# Design review: a nanobody against UPF0235 protein GEU75_07480

The surface covered by this nanobody (VHH) consisted mostly of β-strands, flanked by loops and a helix, on UPF0235 protein GEU75_07480 from the Terrabacteria group. Nothing here was measured: every structure and outcome is a computed prediction.

Target sequence, possibly a single domain: MEELVSLSVRVTPRSSRDEVVGWRDDLLLVRLRAAPVEGQANEALRRLVAKKLGVAVSDVGIAGGATSRTKRLRIRGLETEAVRARLGR

Starting binder: EVQLVESGGGLVQAGDSLRLSCTASGRTSSILAVAWFRQAPGKEREFVSVIDWALGVGDYADSVRGRFSISADSAKNTVYLQMNSLKPEDTAVYYCAVPKSSSRYVSLNPKSFKHWGQGTQVTVSS

The predicted pose of the binder on its target:
């Protein structure tokens, strides 16, 4: 059975760079250059997280909160420990 | 420890809606996420939805996305699953559970969950 991991993320848009800041109390903090308009931030988020994890963009889904700074991500193909470690500093 | 009780199931026709409730009691301050799973006869439990208790943000199985909505009422220690546009394929016993880990990031595998409720039957006739 393929591993699916669900996690919460807080996005700060309109930042100077795209960056996975790290974890705060199991909440992933991410900065994005993109404005929160028409899914641009969501696509930037998916690409950034996929790159950090070493998975395909299709393996990172916006599972909830698409129009909110607080979102739920779904990650396919990695165990929870790997996701935690790779997204940390 | 934590005890979870599901309610709100019933017999409905295709296209109908139901709202399930999952009420927590005991040491509820340790709950960071609550999930719904379901099990149809002869099948394994499958993930339906999960909500971050404090943030109110949820995740959904692809088969229910857009039809089901998960929410929480912290004052009542209750999580709701609003099920709209029900299909015969949604027929199952619905269970709520909490992750074994004390974290907001969770594996969606049933083995990663504990404190399963007794379940509530949902039957959708065509």
């Amino acid at each position: 059975m393929e591993e699916l991991v669900s996690l919460s993320v807080r996005v700060t848009p309109r930042s100077s760079r795209d960056e996975v800041v790290g974890w705060r109390d199991d909440l992933l903090l991410v900065r994005l250059r993109a404005a929160p308009v028409e899914g641009q931030a969501n696509e930037a988020l998916r690409r950034l997280v996929a790159k950090k994890l070493g998975v395909a963009v299709s393996d990172v889904g916006i599972a909830g909160g698409a129009t909110s700074r607080t979102k739920r991500l779904r990650i396919r193909g990695l165990e929870t420990e790997a996701v935690r470690a790779r997204l940390g500093r | 420890e934590v005890q979870l009780v599901e309610s709100g199931g019933g017999l409905v026709q295709a296209g109908d809606s139901l709202r399930l409730s999952c009420t927590a009691s005991g040491r509820t301050s340790s709950i960071l996420a609550v999930a719904w799973f379901r099990q149809a006869p002869g099948k394994e439990r499958e993930f339906v939805s999960v909500i971050d208790w404090a943030l109110g943000v949820g995740d959904y199985a692809d088969s229910v996305r857009g039809r089901f909505s998960i929410s929480a009422d912290s004052a009542k220690n209750t999580v709701y699953l609003q099920m709209n546009s029900l299909k015969p394929e949604d027929t199952a016993v619905y269970y709520c559970a909490v992750p074994k880990s004390s974290s907001r990031y969770v594996s969606l595998n049933p083995k990663s969950f504990k404190h399963w409720g007794q379940g509530t039957q949902v039957t959708v006739s065509s």

Numbering runs sequentially along each chain, without an antibody scheme. In the starting model, the binder's CDR2 lay over target Thr70 to Arg74, while CDR3 paired with the strand carrying target Leu4 and Ser6. Each variant was made from the best design so far, the current lead, and compared with it.

## 1. V57T/R104T

Carrying V57T/R104T, the binder was predicted to interact more weakly than the current lead. CDR2 Val57 had rested against target Gly64 and Thr70 to Arg72. CDR3 Arg104 had leaned on target Asp26 and made a backbone hydrogen bond to Arg72. The variant had no reliable pose, and neither swap could be blamed alone.

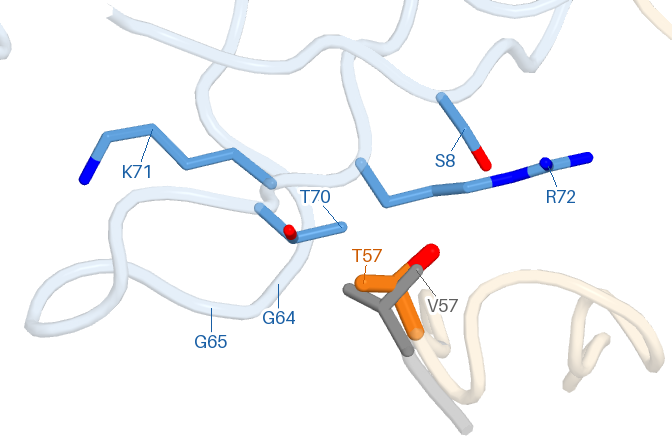
V57T near target Gly64 and Thr70 to Arg72, overlaid on the earlier pose, with the old side chain gray, the new one orange and target residues blue. Throughout, dashed lines are the polar contacts of just the one model drawn; the text goes by what most predictions agree on, which may be fewer bonds.

## 2. D59K/Y105V

Predicted affinity following D59K/Y105V was lower. CDR2 Asp59 had formed a salt bridge with target Arg74, and CDR3 Tyr105 had lain among target Leu7, Trp23, Asp26, Thr80 and Arg84. The new placement was uncertain, but charge repulsion from lysine and the small size of valine were both plausible costs.

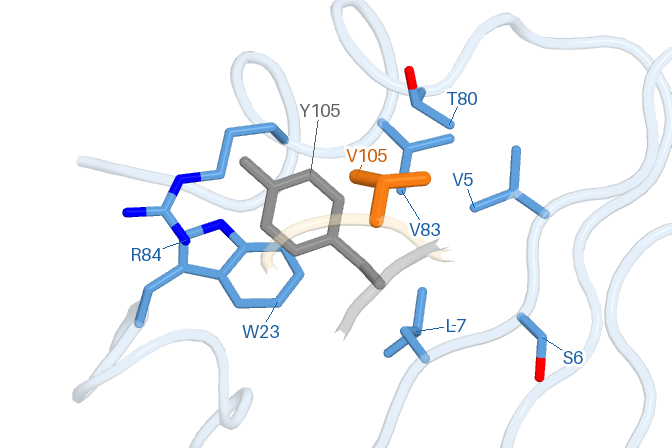
Y105V among target Leu7, Trp23, Thr80 and Arg84, overlaid on the earlier pose.

## 3. D59L

The D59L variant lost predicted affinity. Binder Asp59 had hydrogen-bonded to target Ser6 and sat against Ala63, Arg72 and Arg74, bridging to the last. No dependable pose emerged with leucine. Together with the lysine variant, this suggested that the arginine-rich patch favored a negative charge.

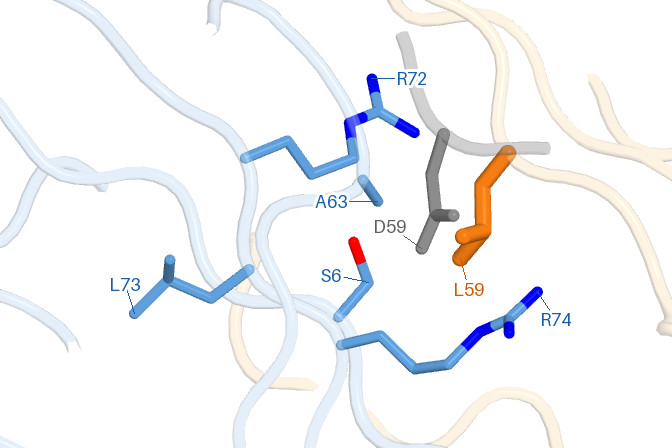
D59L near target Ser6, Ala63, Arg72 and Arg74.

## 4. R104N/S107A

For R104N/S107A, computed affinity fell below the current lead's. Asparagine shortened binder residue 104 and removed its positive charge beside target Asp26. Alanine removed the hydroxyl of CDR3 Ser107, which had hydrogen-bonded to target Glu3. With the complex unresolved, either could have been responsible.

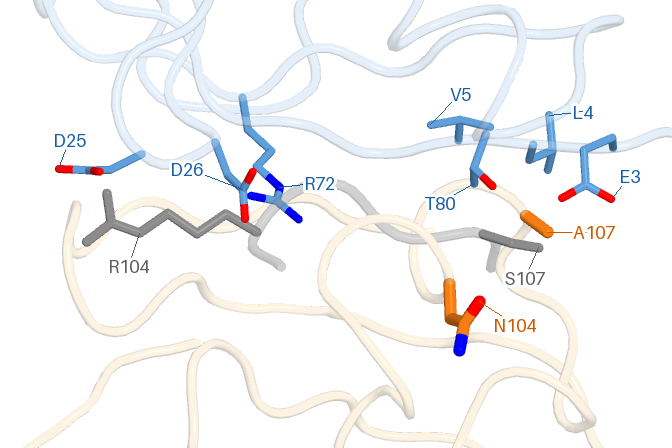
R104N/S107A with target Glu3, Asp25, Asp26 and Arg72, overlaid on the earlier pose.

## 5. V106W

With V106W, the modelled interaction was weaker than the current lead's. CDR3 Val106 had paired backbone to backbone with target Ser6. Tryptophan can make the same bond, so its bulk may have disturbed the pairing, although the model was too uncertain to show this.

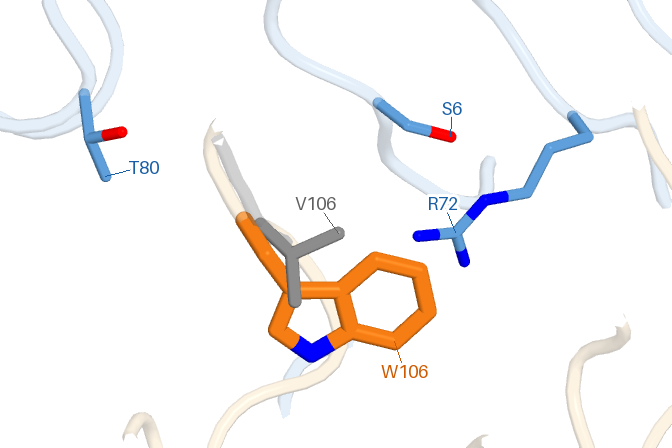
V106W near target Ser6, Arg72 and Thr80.

## 6. L55R

Expected affinity after L55R came out lower. CDR2 Leu55 had rested on target Thr70, and the variant could not be placed reliably. A positive charge probably suited this spot poorly, with target Lys71 and Arg72 nearby.

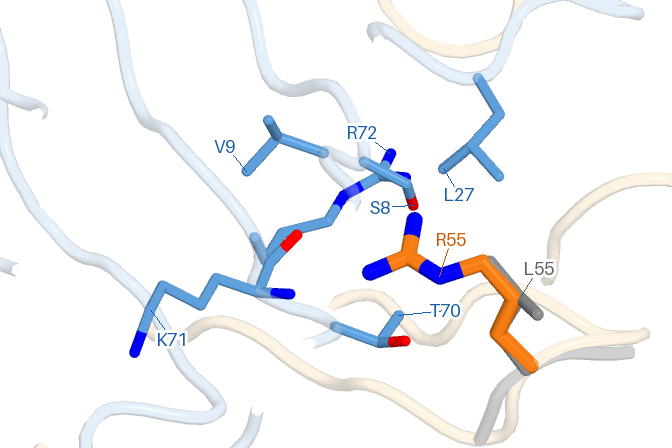
L55R near target Thr70, Lys71 and Arg72, overlaid on the earlier pose.

## 7. V57I/S107A

The V57I/S107A variant gave up predicted affinity. Isoleucine added bulk where binder Val57 had met target Gly64 and Thr70 to Arg72, while alanine again removed the hydroxyl facing target Glu3. No clear binding geometry emerged, and the swaps could not be separated.

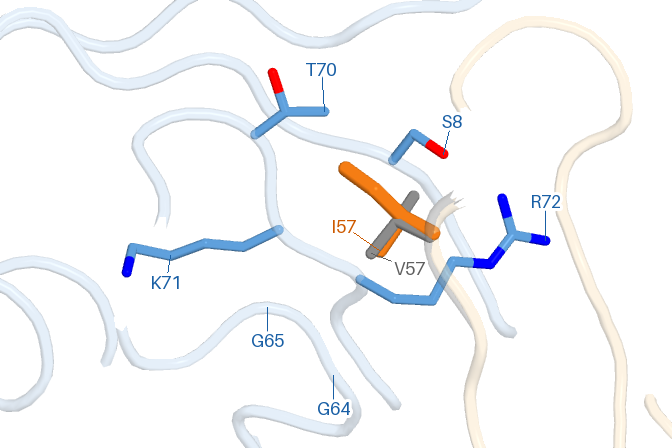
V57I near target Gly64 and Thr70 to Arg72, overlaid on the earlier pose.

## 8. L108V

Against the current lead, L108V had lower predicted affinity. CDR3 Leu108 had shared a backbone hydrogen bond with target Leu4 and nestled against Leu4, Ser6 and Arg74. The variant's pose was doubtful, but shorter, β-branched valine may have fitted that space less well.

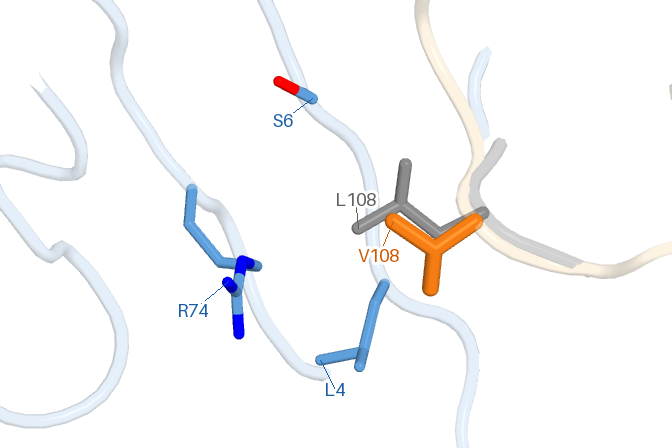
L108V beside target Leu4, Ser6 and Arg74, overlaid on the earlier pose.

## 9. S103F

Carrying S103F, the binder formed a weaker predicted interaction. CDR3 Ser103 had sat against target Asp26, and phenylalanine gave no trustworthy pose. A large nonpolar ring was probably a poor neighbor for that carboxylate.

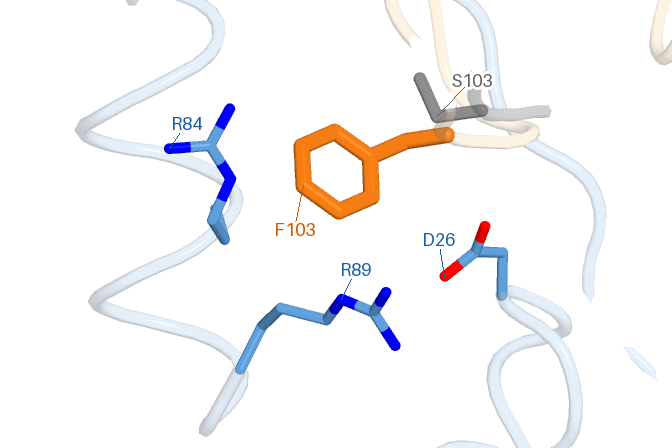
S103F near target Asp26, Arg84 and Arg89.

## 10. G58Q/S103L

Modelled affinity following G58Q/S103L was lower. CDR2 Gly58 had only grazed target Ala63, Gly64 and Arg72, and glutamine might have crowded them. Leucine again put a nonpolar group beside target Asp26. Without a settled pose or separate variants, the cause remained open.

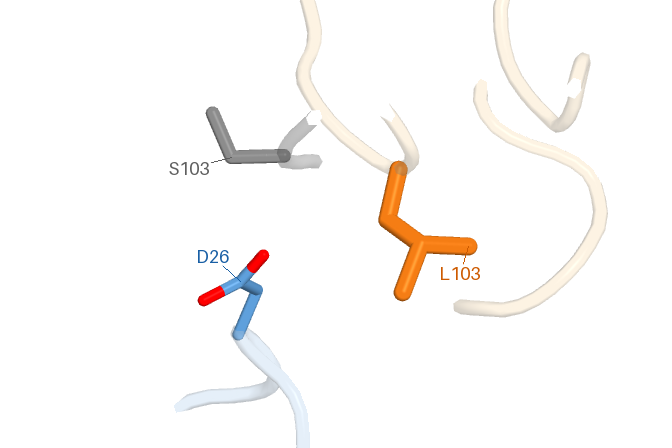
S103L beside target Asp26, overlaid on the earlier pose.

## 11. A33V/W53L

The A33V/W53L variant gained greatly in predicted affinity and became the current lead. Neither CDR1 Ala33 nor CDR2 Trp53 had touched the target consistently. Afterwards, Val33 just brushed target Arg72 and Leu53 still made no lasting contact. Hydrogen bonds from binder Asp59 to target Ser6 and from framework Arg65 to the target Ala63 backbone were lost.

These contacts did not explain the gain. One or both swaps may have helped shape the binding loops.

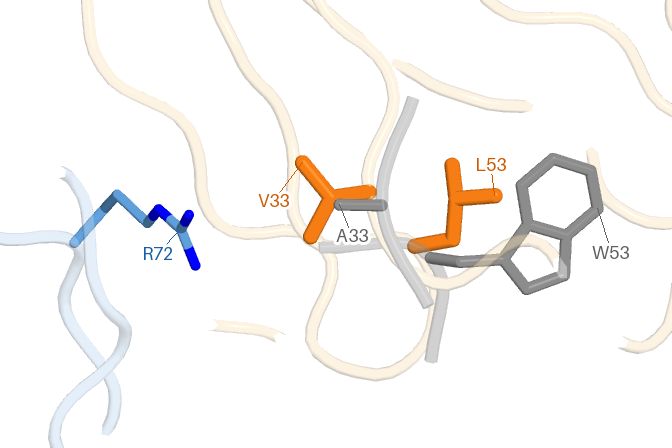
A33V/W53L with target Arg72.

## 12. Y105Q/S107T

For Y105Q/S107T, computed affinity was below that of the new lead. Binder Gln105 stayed against target Leu7, Trp23 and Arg84 and hydrogen-bonded to Asp26 and Arg84, but lost tyrosine's contact with Thr80. Binder Thr107 still touched target Glu3, while its hydrogen bond moved to Thr80. Elsewhere, binder Ser103 bonded to target Arg84, and binder Leu108 lost its contact with target Arg74.

The added hydrogen bonds may not have repaid the cost of placing an amide in a partly hydrophobic pocket, though S107T could also have contributed.

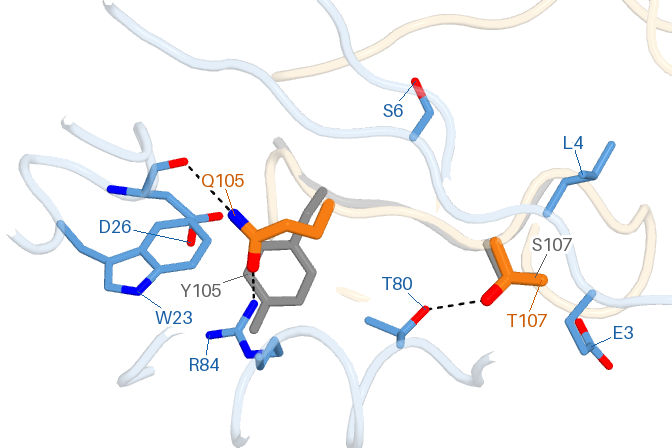
Y105Q/S107T with target Glu3, Trp23, Asp26, Thr80 and Arg84.

## 13. L55I/L108F

With L55I/L108F, the predicted interaction was far weaker than the current lead's. Isoleucine altered the branching of the binder residue against target Thr70, and phenylalanine enlarged the one against target Leu4, Ser6 and Arg74. The model no longer settled on a pose. Crowding at position 108 was plausible but was not isolated.

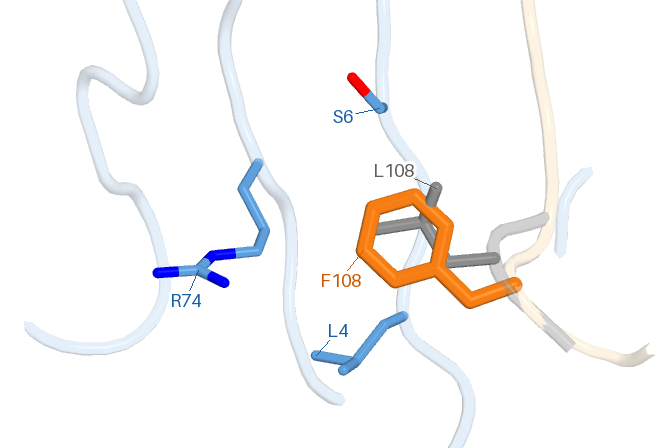
L108F beside target Leu4, Ser6 and Arg74.

## 14. L108A

Predicted affinity following L108A dropped sharply. Alanine removed most of the binder side chain that had covered target Leu4, Ser6 and Arg74, and left no credible pose. Alongside the valine and phenylalanine variants, this suggested a site suited to leucine's size and shape.

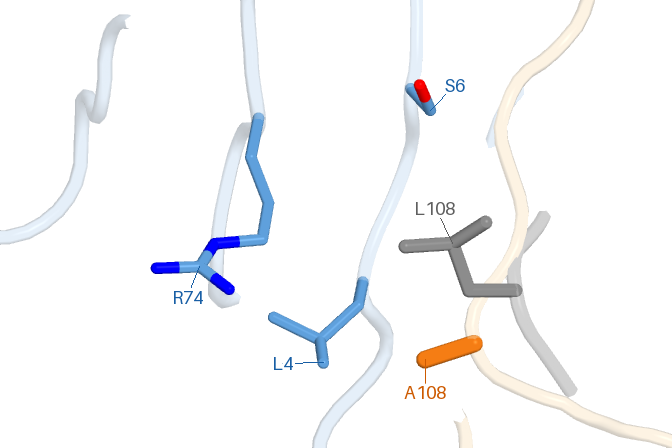
L108A beside target Leu4, Ser6 and Arg74, overlaid on the earlier pose.

## 15. L32K/S101T

The L32K/S101T variant gained predicted affinity and became the current lead, retaining A33V/W53L. CDR1 Leu32 had lacked a stable target contact, whereas Lys32 formed a salt bridge with target Asp25. CDR3 residue 101 made no consistent contact as either serine or threonine. The hydrogen bonds from binder Asp59 to target Ser6 and from binder Arg65 to target Ala63 returned.

Pairing lysine with the acidic loop was the likeliest explanation, although the swaps were never tested apart.

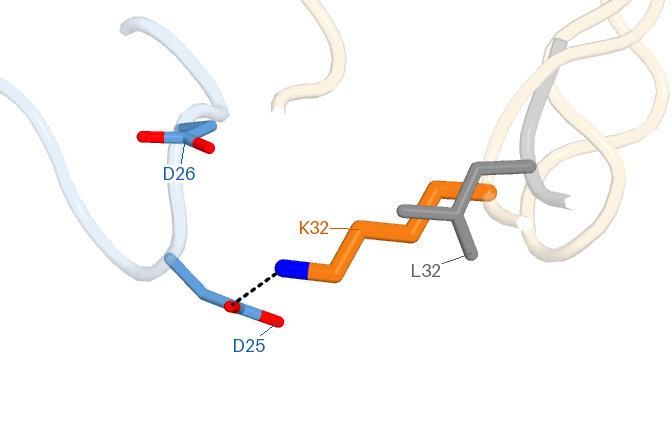
L32K near target Asp25 and Asp26.

## 16. Y105L

Y105L showed higher computed affinity than the current lead and replaced it. Binder Leu105 kept tyrosine's contacts with target Leu7, Trp23, Thr80 and Arg84, gave up Asp26, and reached Val5 and Val83. Binder Ser103 now hydrogen-bonded to target Asp26. Binder Asp59 settled against target Arg74, while the hydrogen bonds to target Ser6 and Ala63 disappeared again.

Leucine appeared to fit the pocket's nonpolar part better than tyrosine. That reading also agreed with the variants carrying shorter valine or polar glutamine, though both included another swap.

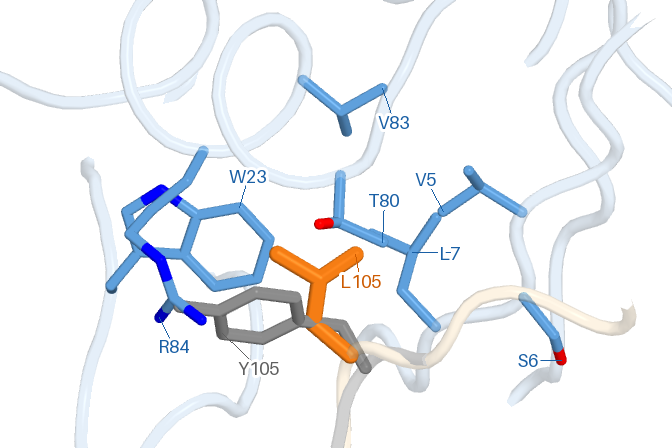
Y105L among target Val5, Leu7, Trp23, Thr80, Val83 and Arg84.

## 17. L55F

Carrying L55F, the binder roughly matched the current lead in predicted binding, and the swap was not kept. Binder Phe55 retained the contact with target Thr70 and added Leu27, while binder Asp59 lost touch with target Ala63. The site seemed to have room for a larger hydrophobe without rewarding it.

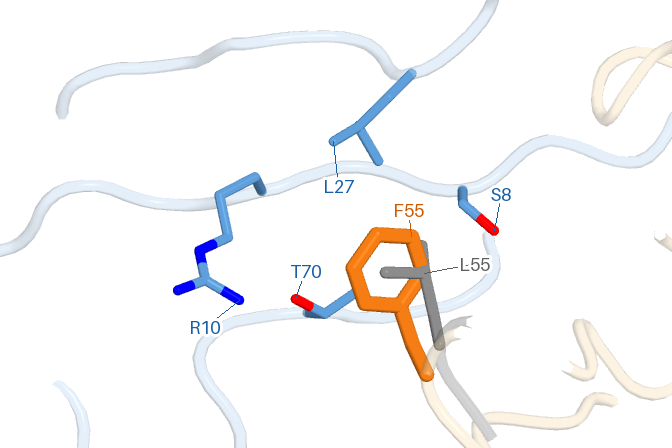
L55F near target Leu27 and Thr70.

## 18. D52S

Expected affinity following D52S was lower. CDR2 Asp52 had hydrogen-bonded to target Ser8 and formed a salt bridge with Arg72, whereas serine scarcely reached either. Binder Arg104 also lost its backbone bond to target Arg72, and binder Leu105 its contact with target Thr80. Contacts gained from binder Arg65 to target Ala63 and from Arg104 to target Trp23 apparently did not compensate. The carboxylate probably helped hold target Arg72 between CDR2 and CDR3.

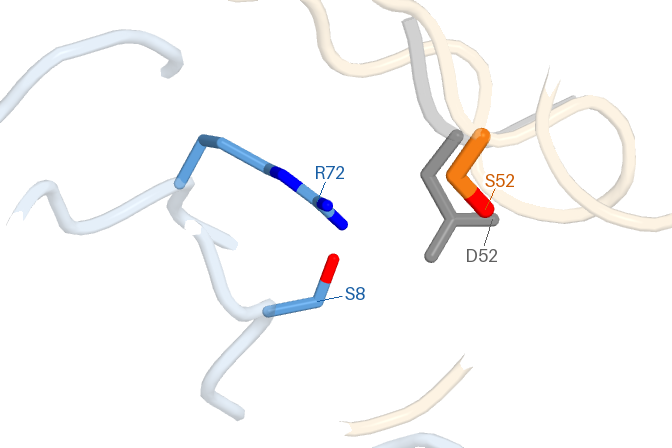
D52S beside target Ser8 and Arg72.

## The final design and what the target favored

The best design was variant 16, carrying L32K/A33V/W53L/S101T/Y105L. Its interface was modelled with confidence, and its predicted binding was far better than that of the starting nanobody.

Final binder: EVQLVESGGGLVQAGDSLRLSCTASGRTSSIKVVAWFRQAPGKEREFVSVIDLALGVGDYADSVRGRFSISADSAKNTVYLQMNSLKPEDTAVYYCAVPKTSSRLVSLNPKSFKHWGQGTQVTVSS

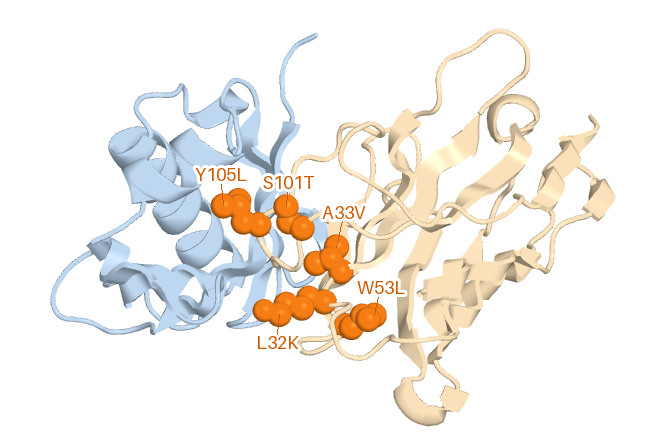
The final complex, with the target pale blue, the binder pale orange and side chains changed from the start as orange spheres.

The predictions favored a CDR3 whose backbone paired with target Ser6 and Leu4 through binder Val106 and Leu108. Leucine was preferred both at 108 and at 105, where it filled the pocket around target Val5, Leu7, Trp23 and Val83. Binder Ser107 supplied a hydrogen bond to target Glu3.

Around that core, the models favored complementary charges. Binder Asp52 paired with target Arg72, and binder Asp59 and framework Asp62 with target Arg74. Binder Lys32 and Arg104 met target Asp25, with small, polar Ser103 bonding to target Asp26. Binder Leu55 and Val57 covered target Thr70, and phenylalanine served about equally at 55. Val33 and Leu53 were worth keeping as a pair despite making almost no contact.

The predictions argued against removing the acids at binder positions 52 and 59, shrinking Leu108, adding nonpolar bulk at 103 or 106, and placing arginine at 55.